The target was a DUF4242 domain-containing protein from an unclassified Mycobacterium.

Target sequence: MDASVDCVSCYFAEWYLANLTQDAVERLVTRLQAALENSDGEFSVVRLVGAVAVPEDEVFYGVFAATSPESVTEVCERIGMPPGRLTASVGAWFASA

Starting antibody Fv, numbered sequentially along each chain: VH: QVQLVQSGAEVKKPGSSVKVSCKASGGSISKLVISWVRQAPGQGLEWMGWIGNLFDLTNYAQKFQGRVIITADESSNTAYMELNSLKSEDTAVYYCAKYGWTVDRRSDYYWIYYLDIWGQGTMVTVSS VL: DIVLTQTPLSLPVSLGDQASISCRSSQSLDNSYGANYLHWYLQKPGQSPKLLIYKVSKRASGVPDRFSGSGSGTDFTLKISRVEAEDLGVYFCSQATFKPTETFGAGTKLELK

A model of the two together, with the target as the first chain:
Amino acid sequence: MDASVDCVSCYFAEWYLANLTQDAVERLVTRLQAALENSDGEFSVVRLVGAVAVPEDEVFYGVFAATSPESVTEVCERIGMPPGRLTASVGAWFASA
Amino acid sequence: QVQLVQSGAEVKKPGSSVKVSCKASGGSISKLVISWVRQAPGQGLEWMGWIGNLFDLTNYAQKFQGRVIITADESSNTAYMELNSLKSEDTAVYYCAKYGWTVDRRSDYYWIYYLDIWGQGTMVTVSS
Amino acid sequence: DIVLTQTPLSLPVSLGDQASISCRSSQSLDNSYGANYLHWYLQKPGQSPKLLIYKVSKRASGVPDRFSGSGSGTDFTLKISRVEAEDLGVYFCSQATFKPTETFGAGTKLELK
């Protein structure tokens, strides 16, 4: 993952999902990344930068780096399960452990 | 245009199981979220659960938890609903339906889900 | 869980009448997270249900403007300004959350007197 400072034009997506066990979250992230990589090039400008699951809130969050909000919404809709919400123009910073 | 075609009517004995199929055409089931809804004769609609195949996720209504199994098979482009331990009150028309959505654009983007395309229904009769 | 209560359960009309159908939610649908939306479906005799109104007041594609939806909080209404024969059937209100699940009202049968 690149330095968090470079993510000032990121997009914050929220999926509202029940039963977010550790295994389910890992499968979600893997399948989402695979869907982005297996696109016909329409997803080449969109990267999944990070993900956070909050099982008690029934929410899975994805942080995307992209050139436009439209490219993120297109990706989300084309994978067949769009998020409930997308917030544009977020910054994201991930501290090293 | 996605279309959903369901398997034919079934007559079942109490205590047995039924498995209803829902074949998609005009789109890949791997990109659909499929819901199952039933309607007893002269009664309203009762949601049973859904499957989102891309994320391999299911969610079942509490009433059916433990009796219903919803699956999908990408190779046949077909979703299935299996209902176990059948009782006479399970006599109903069973529908599959795919979710559609629209985007509500305010300061953020919101997806609003609804049941878009419905199968023709499958009558399941449970009688001794 | 949210319970939707529709009234009336049966609504006899003459063609050309105005019709009004109520849906009351057990909990407010005014959610600051924008997740709780009320929809209306029409099931014509012998057919599968079809989306009629989404997000309280938005008509689905091809739905004529004689249909209007309104409401907020716990109280929602579907109105038909002039009932036509093709409008007969059972009307269901439905609540969707931020996830793709559905809760249905019991239905209101719109039928000829």

All structures and binding outcomes described here came from computational prediction rather than measurement.

The first step was heavy-chain Leu54Val + Asp108Asn + Tyr113Leu. Leu54, in CDR-H2, had contacted target Arg31 and Ile79; in CDR-H3, Asp108 had formed a salt bridge with target Arg85, and Tyr113 had packed and hydrogen-bonded at target Pro82. Introduced into the binder, these substitutions lowered predicted affinity, and the starting sequence remained the working design. Val54 preserved its contacts, but neutral Asn108 lost the salt bridge and Leu113 disengaged. Either loss may have contributed.

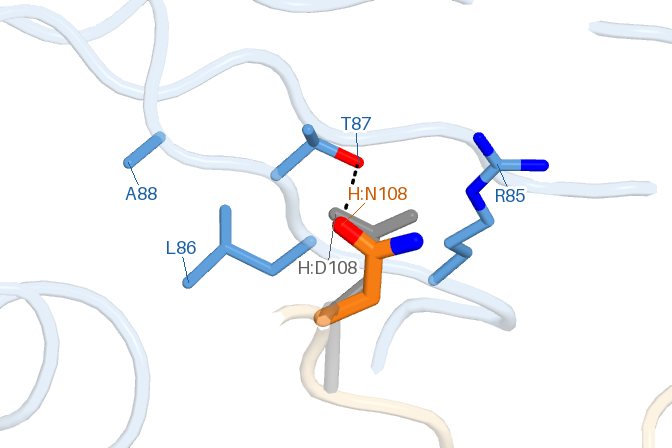
Heavy-chain Asp108Asn beside target Arg85 and Thr87, with the old side chain gray, the new one orange and target residues blue. Only one of the repeated predictions is pictured each time, with dashes for its possible hydrogen bonds; the text counts only contacts that most of the models share.

Next came heavy-chain Asp56Trp + Tyr109Gln + Trp111Leu. Asp56 had only grazed the target, whereas Tyr109 and Trp111 had formed backbone hydrogen bonds with its strand at Leu86 and Gly84. Trp111 had also bonded to target Glu77 and packed broadly around it. As a result, much predicted affinity was lost. No reliable pose emerged, although removing two aromatic rings from the strand-pairing segment was a plausible cause.

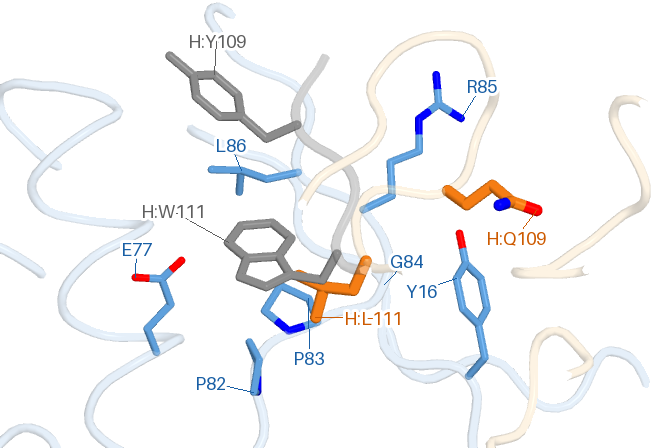
Heavy-chain Trp111Leu and Tyr109Gln, overlaid on the earlier pose, near target Glu77 and Pro82 to Leu86.

Heavy-chain Ser107Glu was combined with light-chain Thr97Asn + Phe98Pro in CDR-L3. Of the old residues, only Phe98 had a steady contact, with target Tyr16. The change was predicted to help binding and was carried forward. The new residues touched the target only lightly, but light-chain Pro100 now met target Tyr16, heavy-chain Trp50 met target Leu17, and heavy-chain Tyr109 hydrogen-bonded to target Glu70. The benefit may have come from repositioning neighbouring residues.

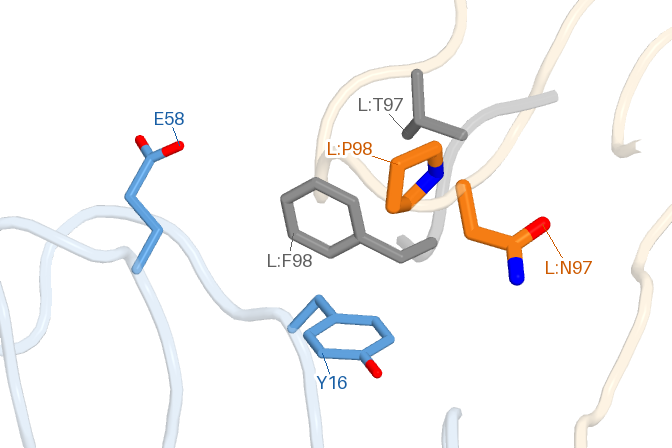
Light-chain Phe98Pro and Thr97Asn near target Tyr16 and Glu58.

Heavy-chain Val103Tyr + Asp108Glu altered a valine that brushed target Glu77 and the aspartate contacting target Arg85 and Thr87. Following this step, the target was predicted to be bound less well than by the working design. Tyr103 packed against Glu77 and Glu108 retained the salt bridge, but the Thr87 contact disappeared, as did a hydrogen bond from heavy-chain Tyr110 to Arg85. Preserving the charge was apparently not enough to accommodate this bulkier pair.

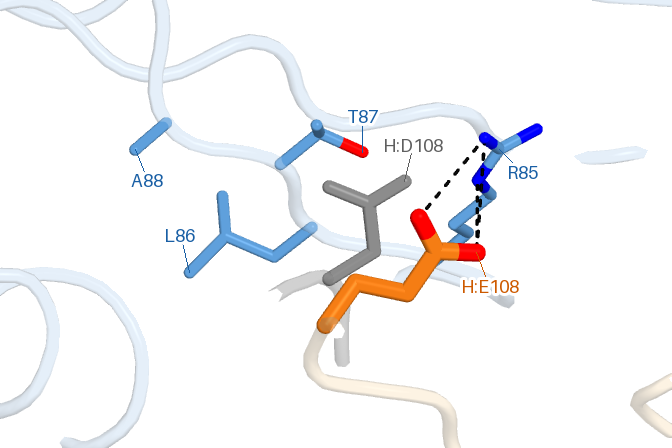
Heavy-chain Asp108Glu beside target Arg85 and Thr87.

Heavy-chain Val33Ile, in CDR-H1, was paired with light-chain Ala35Pro, in CDR-L1. Val33 had skimmed target Gly80, and Ala35 had no stable contact. Relative to the working design, the variant probably bound better in the model, and it was adopted. The longer Ile33 reached target Pro82, while Pro35 stayed off the target. Added nonpolar packing or a stiffer light-chain loop could have outweighed the contacts lost elsewhere, including those of light-chain Pro100.

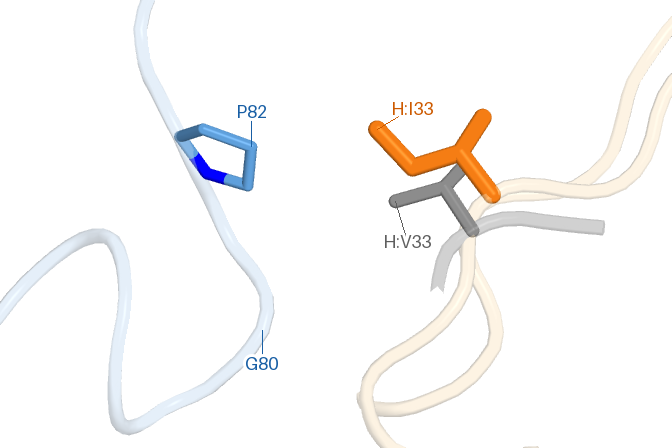
Heavy-chain Val33Ile near target Gly80 and Pro82.

The next step was heavy-chain Leu57Arg + Asp108Leu + Tyr109Arg + Tyr113Leu. Leu57 had rested on target Leu17 and Leu28, and the other residues had engaged target Arg85, Glu70 and Pro82, respectively. Together, the substitutions severely compromised predicted affinity. The complex could not be modelled confidently; placing a charge against leucines while removing several polar interactions offered more than one explanation.

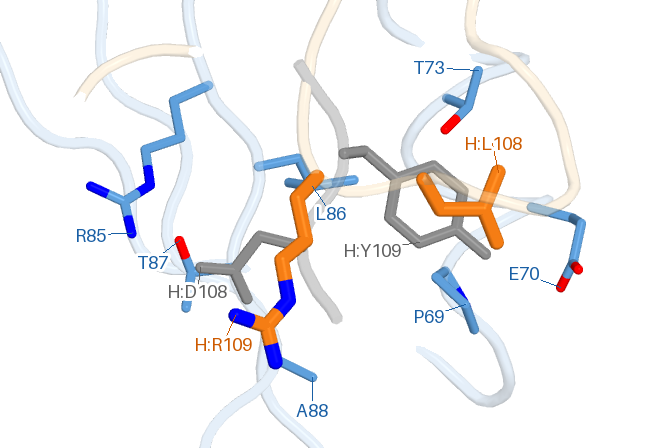
Heavy-chain Tyr109Arg and Asp108Leu near target Glu70, Arg85 and Leu86.

Heavy-chain Ile33Thr + Phe55Tyr + Val103Pro was tested with the light-chain reversion Pro35Ala. Ile33 had touched target Pro82, and Phe55 target Arg31, Leu32 and Met81; the other two residues had little or no contact. Predicted affinity fell sharply as a result. Thr33 disengaged, Tyr55 shifted toward target Leu17 and Leu28, and heavy-chain Trp101 lost its hydrogen bond to target Glu77. Extra polarity against nonpolar surfaces, or a proline constraining CDR-H3, may have been responsible.

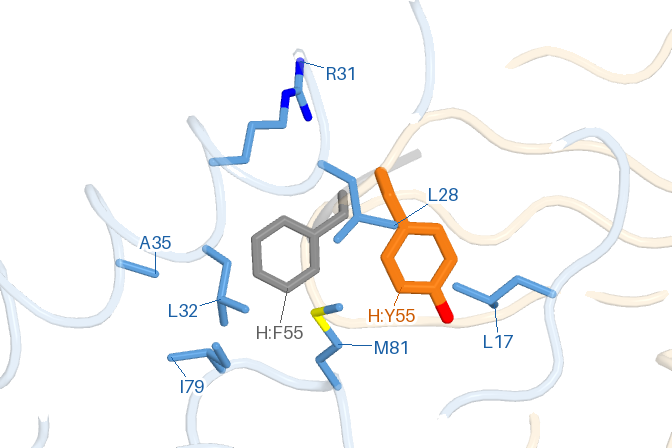
Heavy-chain Phe55Tyr among target Leu17, Leu28, Leu32 and Met81.

Heavy-chain Phe55Met + Leu57Glu + Tyr109Pro + Tyr113Arg replaced two residues on the target's leucine-rich patch and the tyrosines contacting target Leu86 and Pro82. The change was predicted to hurt binding greatly. With no dependable pose, reasons could only be inferred: glutamate suits a hydrophobic patch poorly, and neither proline nor arginine reproduces an aromatic ring.

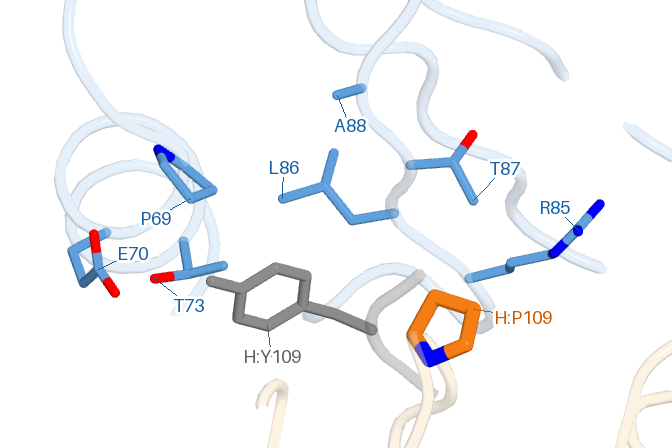
Heavy-chain Tyr109Pro near target Pro69, Glu70 and Leu86.

Heavy-chain Ile33Trp + Leu54Trp + Tyr110Asn changed residues that had packed against target Pro82, Ile79 and Arg85, respectively. Afterwards, the target was expected to be bound about as well as by the working design, which was retained. Trp33 hydrogen-bonded to the backbone of target Gly80, and Trp54 spread across target Leu28, Leu32 and Met81, but Asn110 kept only slight contact. Gains and losses may have cancelled, though both tryptophans evidently found room.

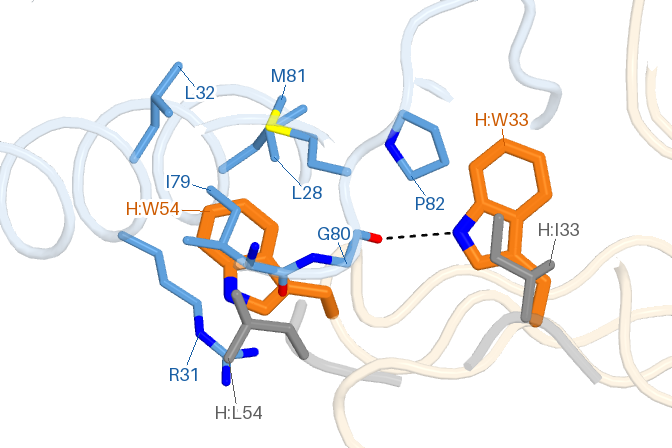
Heavy-chain Leu54Trp and Ile33Trp near target Leu28, Ile79, Gly80 and Pro82.

Heavy-chain Phe55Leu + Arg106Gly was joined with light-chain Tyr33Asn + Asn36Thr. Phe55 had contacted target Arg31, Leu32 and Met81, and Tyr33 target Tyr16; the others had no steady partner. This variant was predicted to bind better than the working design and replaced it. Leu55 settled among target Leu17, Leu28 and Met81, a good chemical match for an aliphatic side chain. Asn33 only grazed target Arg85, and Gly106 and Thr36 stayed clear. Because some packing was lost elsewhere, contacts did not fully explain the gain.

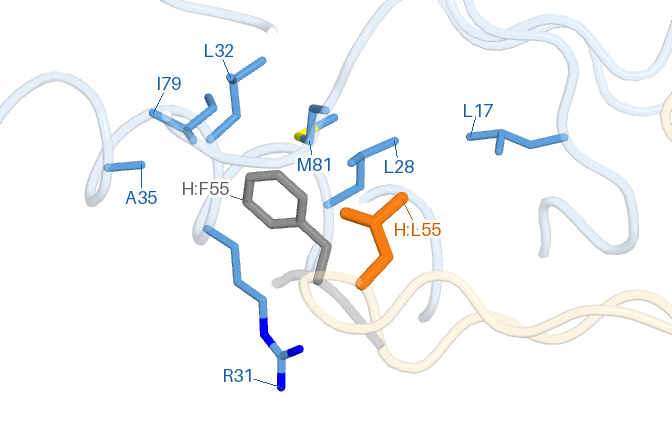
Heavy-chain Phe55Leu among target Leu17, Leu28, Leu32 and Met81.

Heavy-chain Asp56Glu + Tyr110Phe was combined with light-chain Pro100Glu. Asp56 had brushed target Arg31, Tyr110 had lain against target Arg85, and Pro100 against target Ala18 and Glu58. With these substitutions, computed affinity was essentially conserved, and they were not kept. Glu56 formed salt bridges with target Arg27 and Arg31, Phe110 maintained its packing, and Glu100 disengaged. Solvent-exposed salt bridges often contribute little, and the lost proline contacts may have offset them.

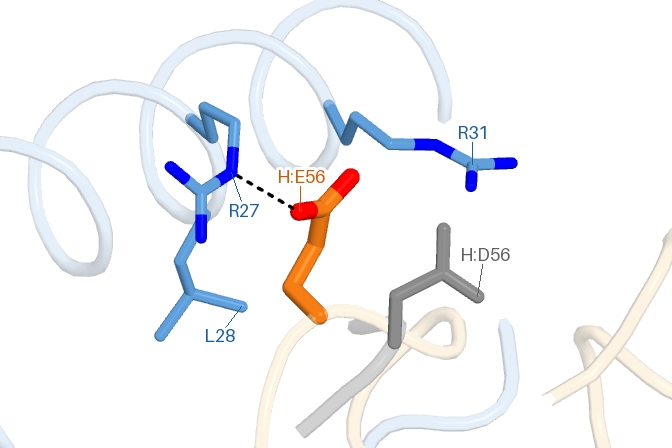
Heavy-chain Asp56Glu beside target Arg27 and Arg31.

Heavy-chain Lys31Leu + light-chain Pro100Tyr replaced a CDR-H1 lysine, hydrogen-bonded to the backbone of target Arg78, and the same CDR-L3 proline. Predicted affinity was neither appreciably gained nor lost, leaving the working design unchanged. Leu31 packed against target Ile79, and Tyr100 made no lasting contact, while light-chain Lys99 reached target Tyr16. Both positions appeared tolerant of change.

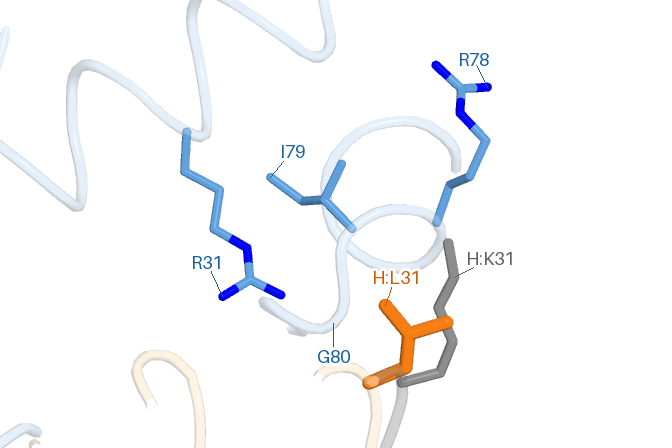
Heavy-chain Lys31Leu near target Arg78 and Ile79.

Heavy-chain Asn59Gly + Tyr109Lys altered a CDR-H2 contact with target Ala18 and the tyrosine engaging target Pro69, Glu70 and Leu86. The change was predicted to hurt binding badly. Gly59 lost its contact, whereas Lys109 retained the backbone pairing and formed a salt bridge with Glu70. A flexible, charged chain may have been a poor replacement for the ring, although glycine could also have loosened CDR-H2.

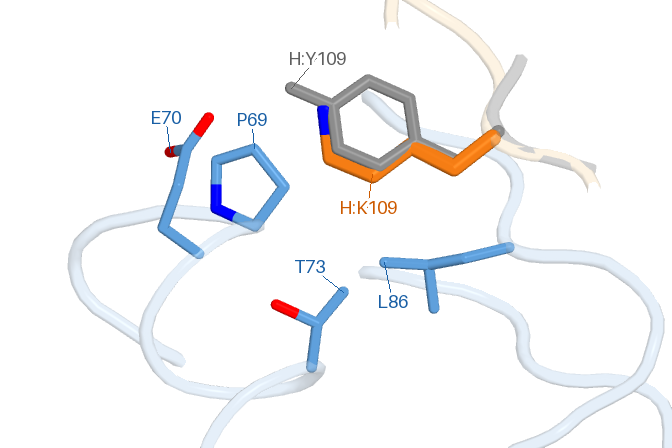
Heavy-chain Tyr109Lys near target Pro69, Glu70 and Leu86.

The following step was heavy-chain Leu55Glu + Trp101Leu + Tyr113Ile. Leu55 had occupied the hydrophobic patch, while Trp101 and Tyr113 had packed against target Pro82 and hydrogen-bonded to target Glu77 and the loop backbone, respectively. The target was then predicted to be bound far more weakly than by the working design. Glu55 left the patch, Leu101 kept only Pro82, and Ile113 disengaged. The likely costs were a misplaced charge and the loss of aromatic packing around the proline.

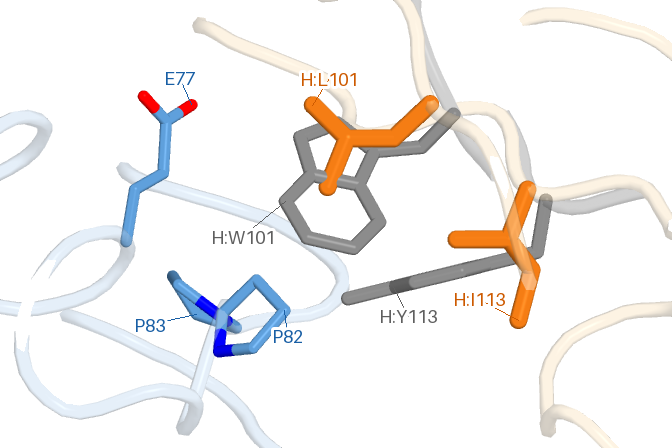
Heavy-chain Trp101Leu and Tyr113Ile near target Glu77, Pro82 and Pro83.

Heavy-chain Leu54Phe + Leu55Ala + Asp108Asn + Tyr113Phe changed the leucines contacting target Ile79 and the hydrophobic patch, along with the partners of target Arg85 and Pro82. In the model, this variant probably bound about the same as the working design, and it was set aside. Phe54 took over target Leu17, Leu28 and Met81, apparently compensating for the small Ala55. Asn108 lacked the salt bridge, and Phe113 kept its packing without hydrogen bonds. Those polar interactions thus seemed dispensable here, pointing to the lost ring as a likelier cost in the first step.

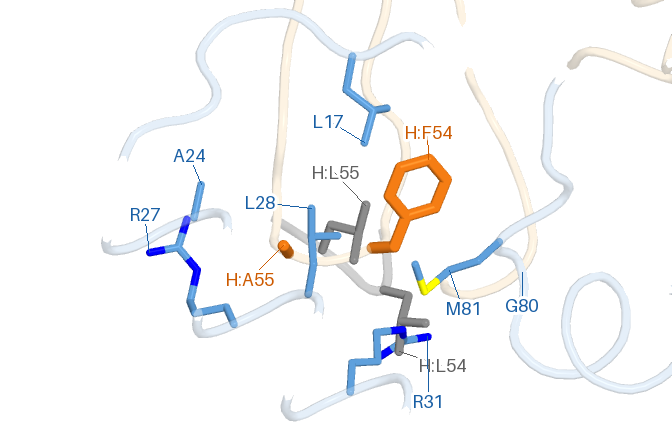
Heavy-chain Leu54Phe and Leu55Ala near target Leu17, Arg27, Leu28 and Met81.

Heavy-chain Trp111Gln + light-chain Pro100Val replaced the tryptophan spanning target Thr73, Glu77 and Pro83 to Leu86, and the proline touching target Ala18 and Glu58. Introduced together, they greatly reduced predicted affinity. Gln111 kept only Pro83 and the backbone bond to Gly84, and Val100 disengaged. Since other replacements of Pro100 had been tolerated, the missing indole was the more probable cause.

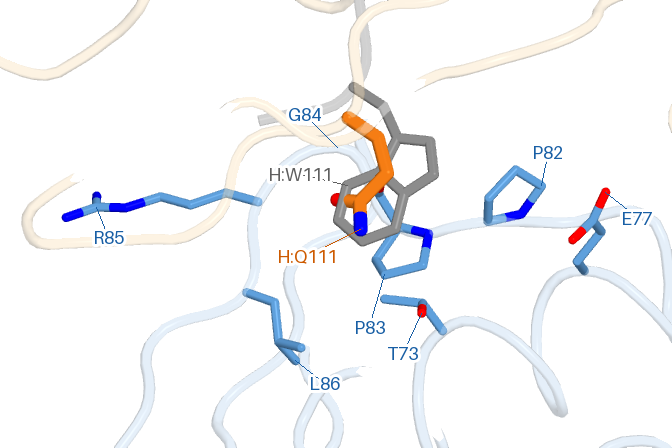
Heavy-chain Trp111Gln near target Thr73, Glu77 and Pro83 to Leu86.

Heavy-chain Leu55Tyr + Trp101Phe + Val103His was tested with light-chain Asn33Ser. Leu55 had filled the patch and Trp101 had bonded to target Glu77; Val103 and Asn33 had only marginal contacts. The result was a large loss of predicted affinity. Tyr55 and Phe101 preserved the packing, and His103 hydrogen-bonded to Glu77, but Phe101 could not. The contacts changed too little to explain the drop, although a hydroxyl in the patch and loss of the indole were candidates.

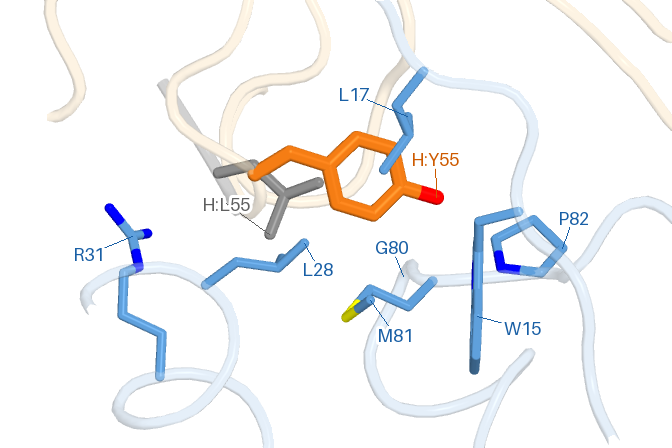
Heavy-chain Leu55Tyr among target Leu17, Leu28 and Met81.

Heavy-chain Leu57Ile + Tyr109Pro was combined with light-chain Pro100Leu. Leu57 had touched target Leu17, Tyr109 target Pro69, Glu70 and Leu86, and Pro100 target Ala18 and Glu58. The change was predicted to be very harmful to binding. Ile57 held its contact and Leu100 disengaged. Pro109 remained paired with Leu86 but lost Pro69 and Glu70, again suggesting that backbone pairing needed support from the tyrosine side chain.

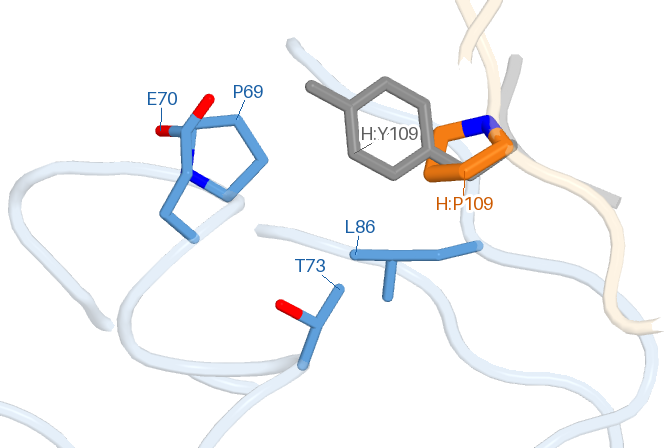
Heavy-chain Tyr109Pro near target Pro69, Glu70 and Leu86.

The best design overall was that of the tenth step, carrying heavy-chain Val33Ile + Phe55Leu + Arg106Gly + Ser107Glu and light-chain Tyr33Asn + Ala35Pro + Asn36Thr + Thr97Asn + Phe98Pro. Its interface was modelled confidently, and it was predicted to bind far better than the starting design.

Final sequence: VH: QVQLVQSGAEVKKPGSSVKVSCKASGGSISKLIISWVRQAPGQGLEWMGWIGNLLDLTNYAQKFQGRVIITADESSNTAYMELNSLKSEDTAVYYCAKYGWTVDRGEDYYWIYYLDIWGQGTMVTVSS VL: DIVLTQTPLSLPVSLGDQASISCRSSQSLDNSNGPTYLHWYLQKPGQSPKLLIYKVSKRASGVPDRFSGSGSGTDFTLKISRVEAEDLGVYFCSQANPKPTETFGAGTKLELK

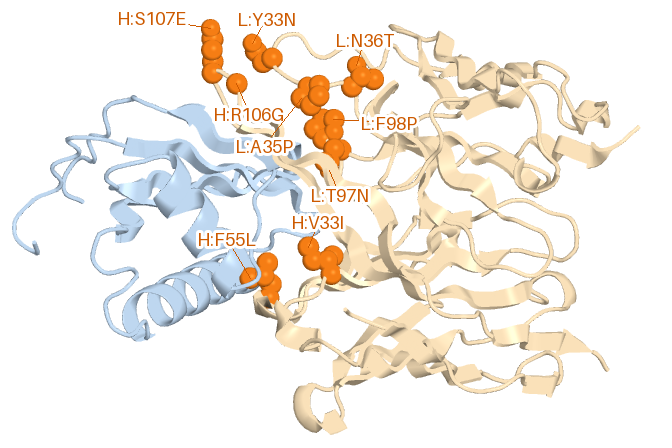
The final complex, with the target pale blue, the binder pale orange and side chains differing from the start as orange spheres.

The predictions favored a CDR-H3 paired with the target strand at Gly84 and Leu86 and supported by aromatic side chains: heavy-chain Tyr109 toward target Pro69 and Glu70, Trp101 and Trp111 bonded to target Glu77, and tyrosine or phenylalanine at heavy-chain 113 against target Pro82. They also favored nonpolar coverage of target Leu17, Leu28 and Met81, by heavy-chain Leu55 or a compensating Phe54. Heavy-chain 31, 56 and 110 and light-chain 100 were more permissive, and extra salt bridges brought no evident benefit. Although no substitution was tested alone, the predictions argued against replacing heavy-chain Trp101, Tyr109 or Trp111, removing the ring at 113, and placing charge at 55 or 57 or tyrosine at 55.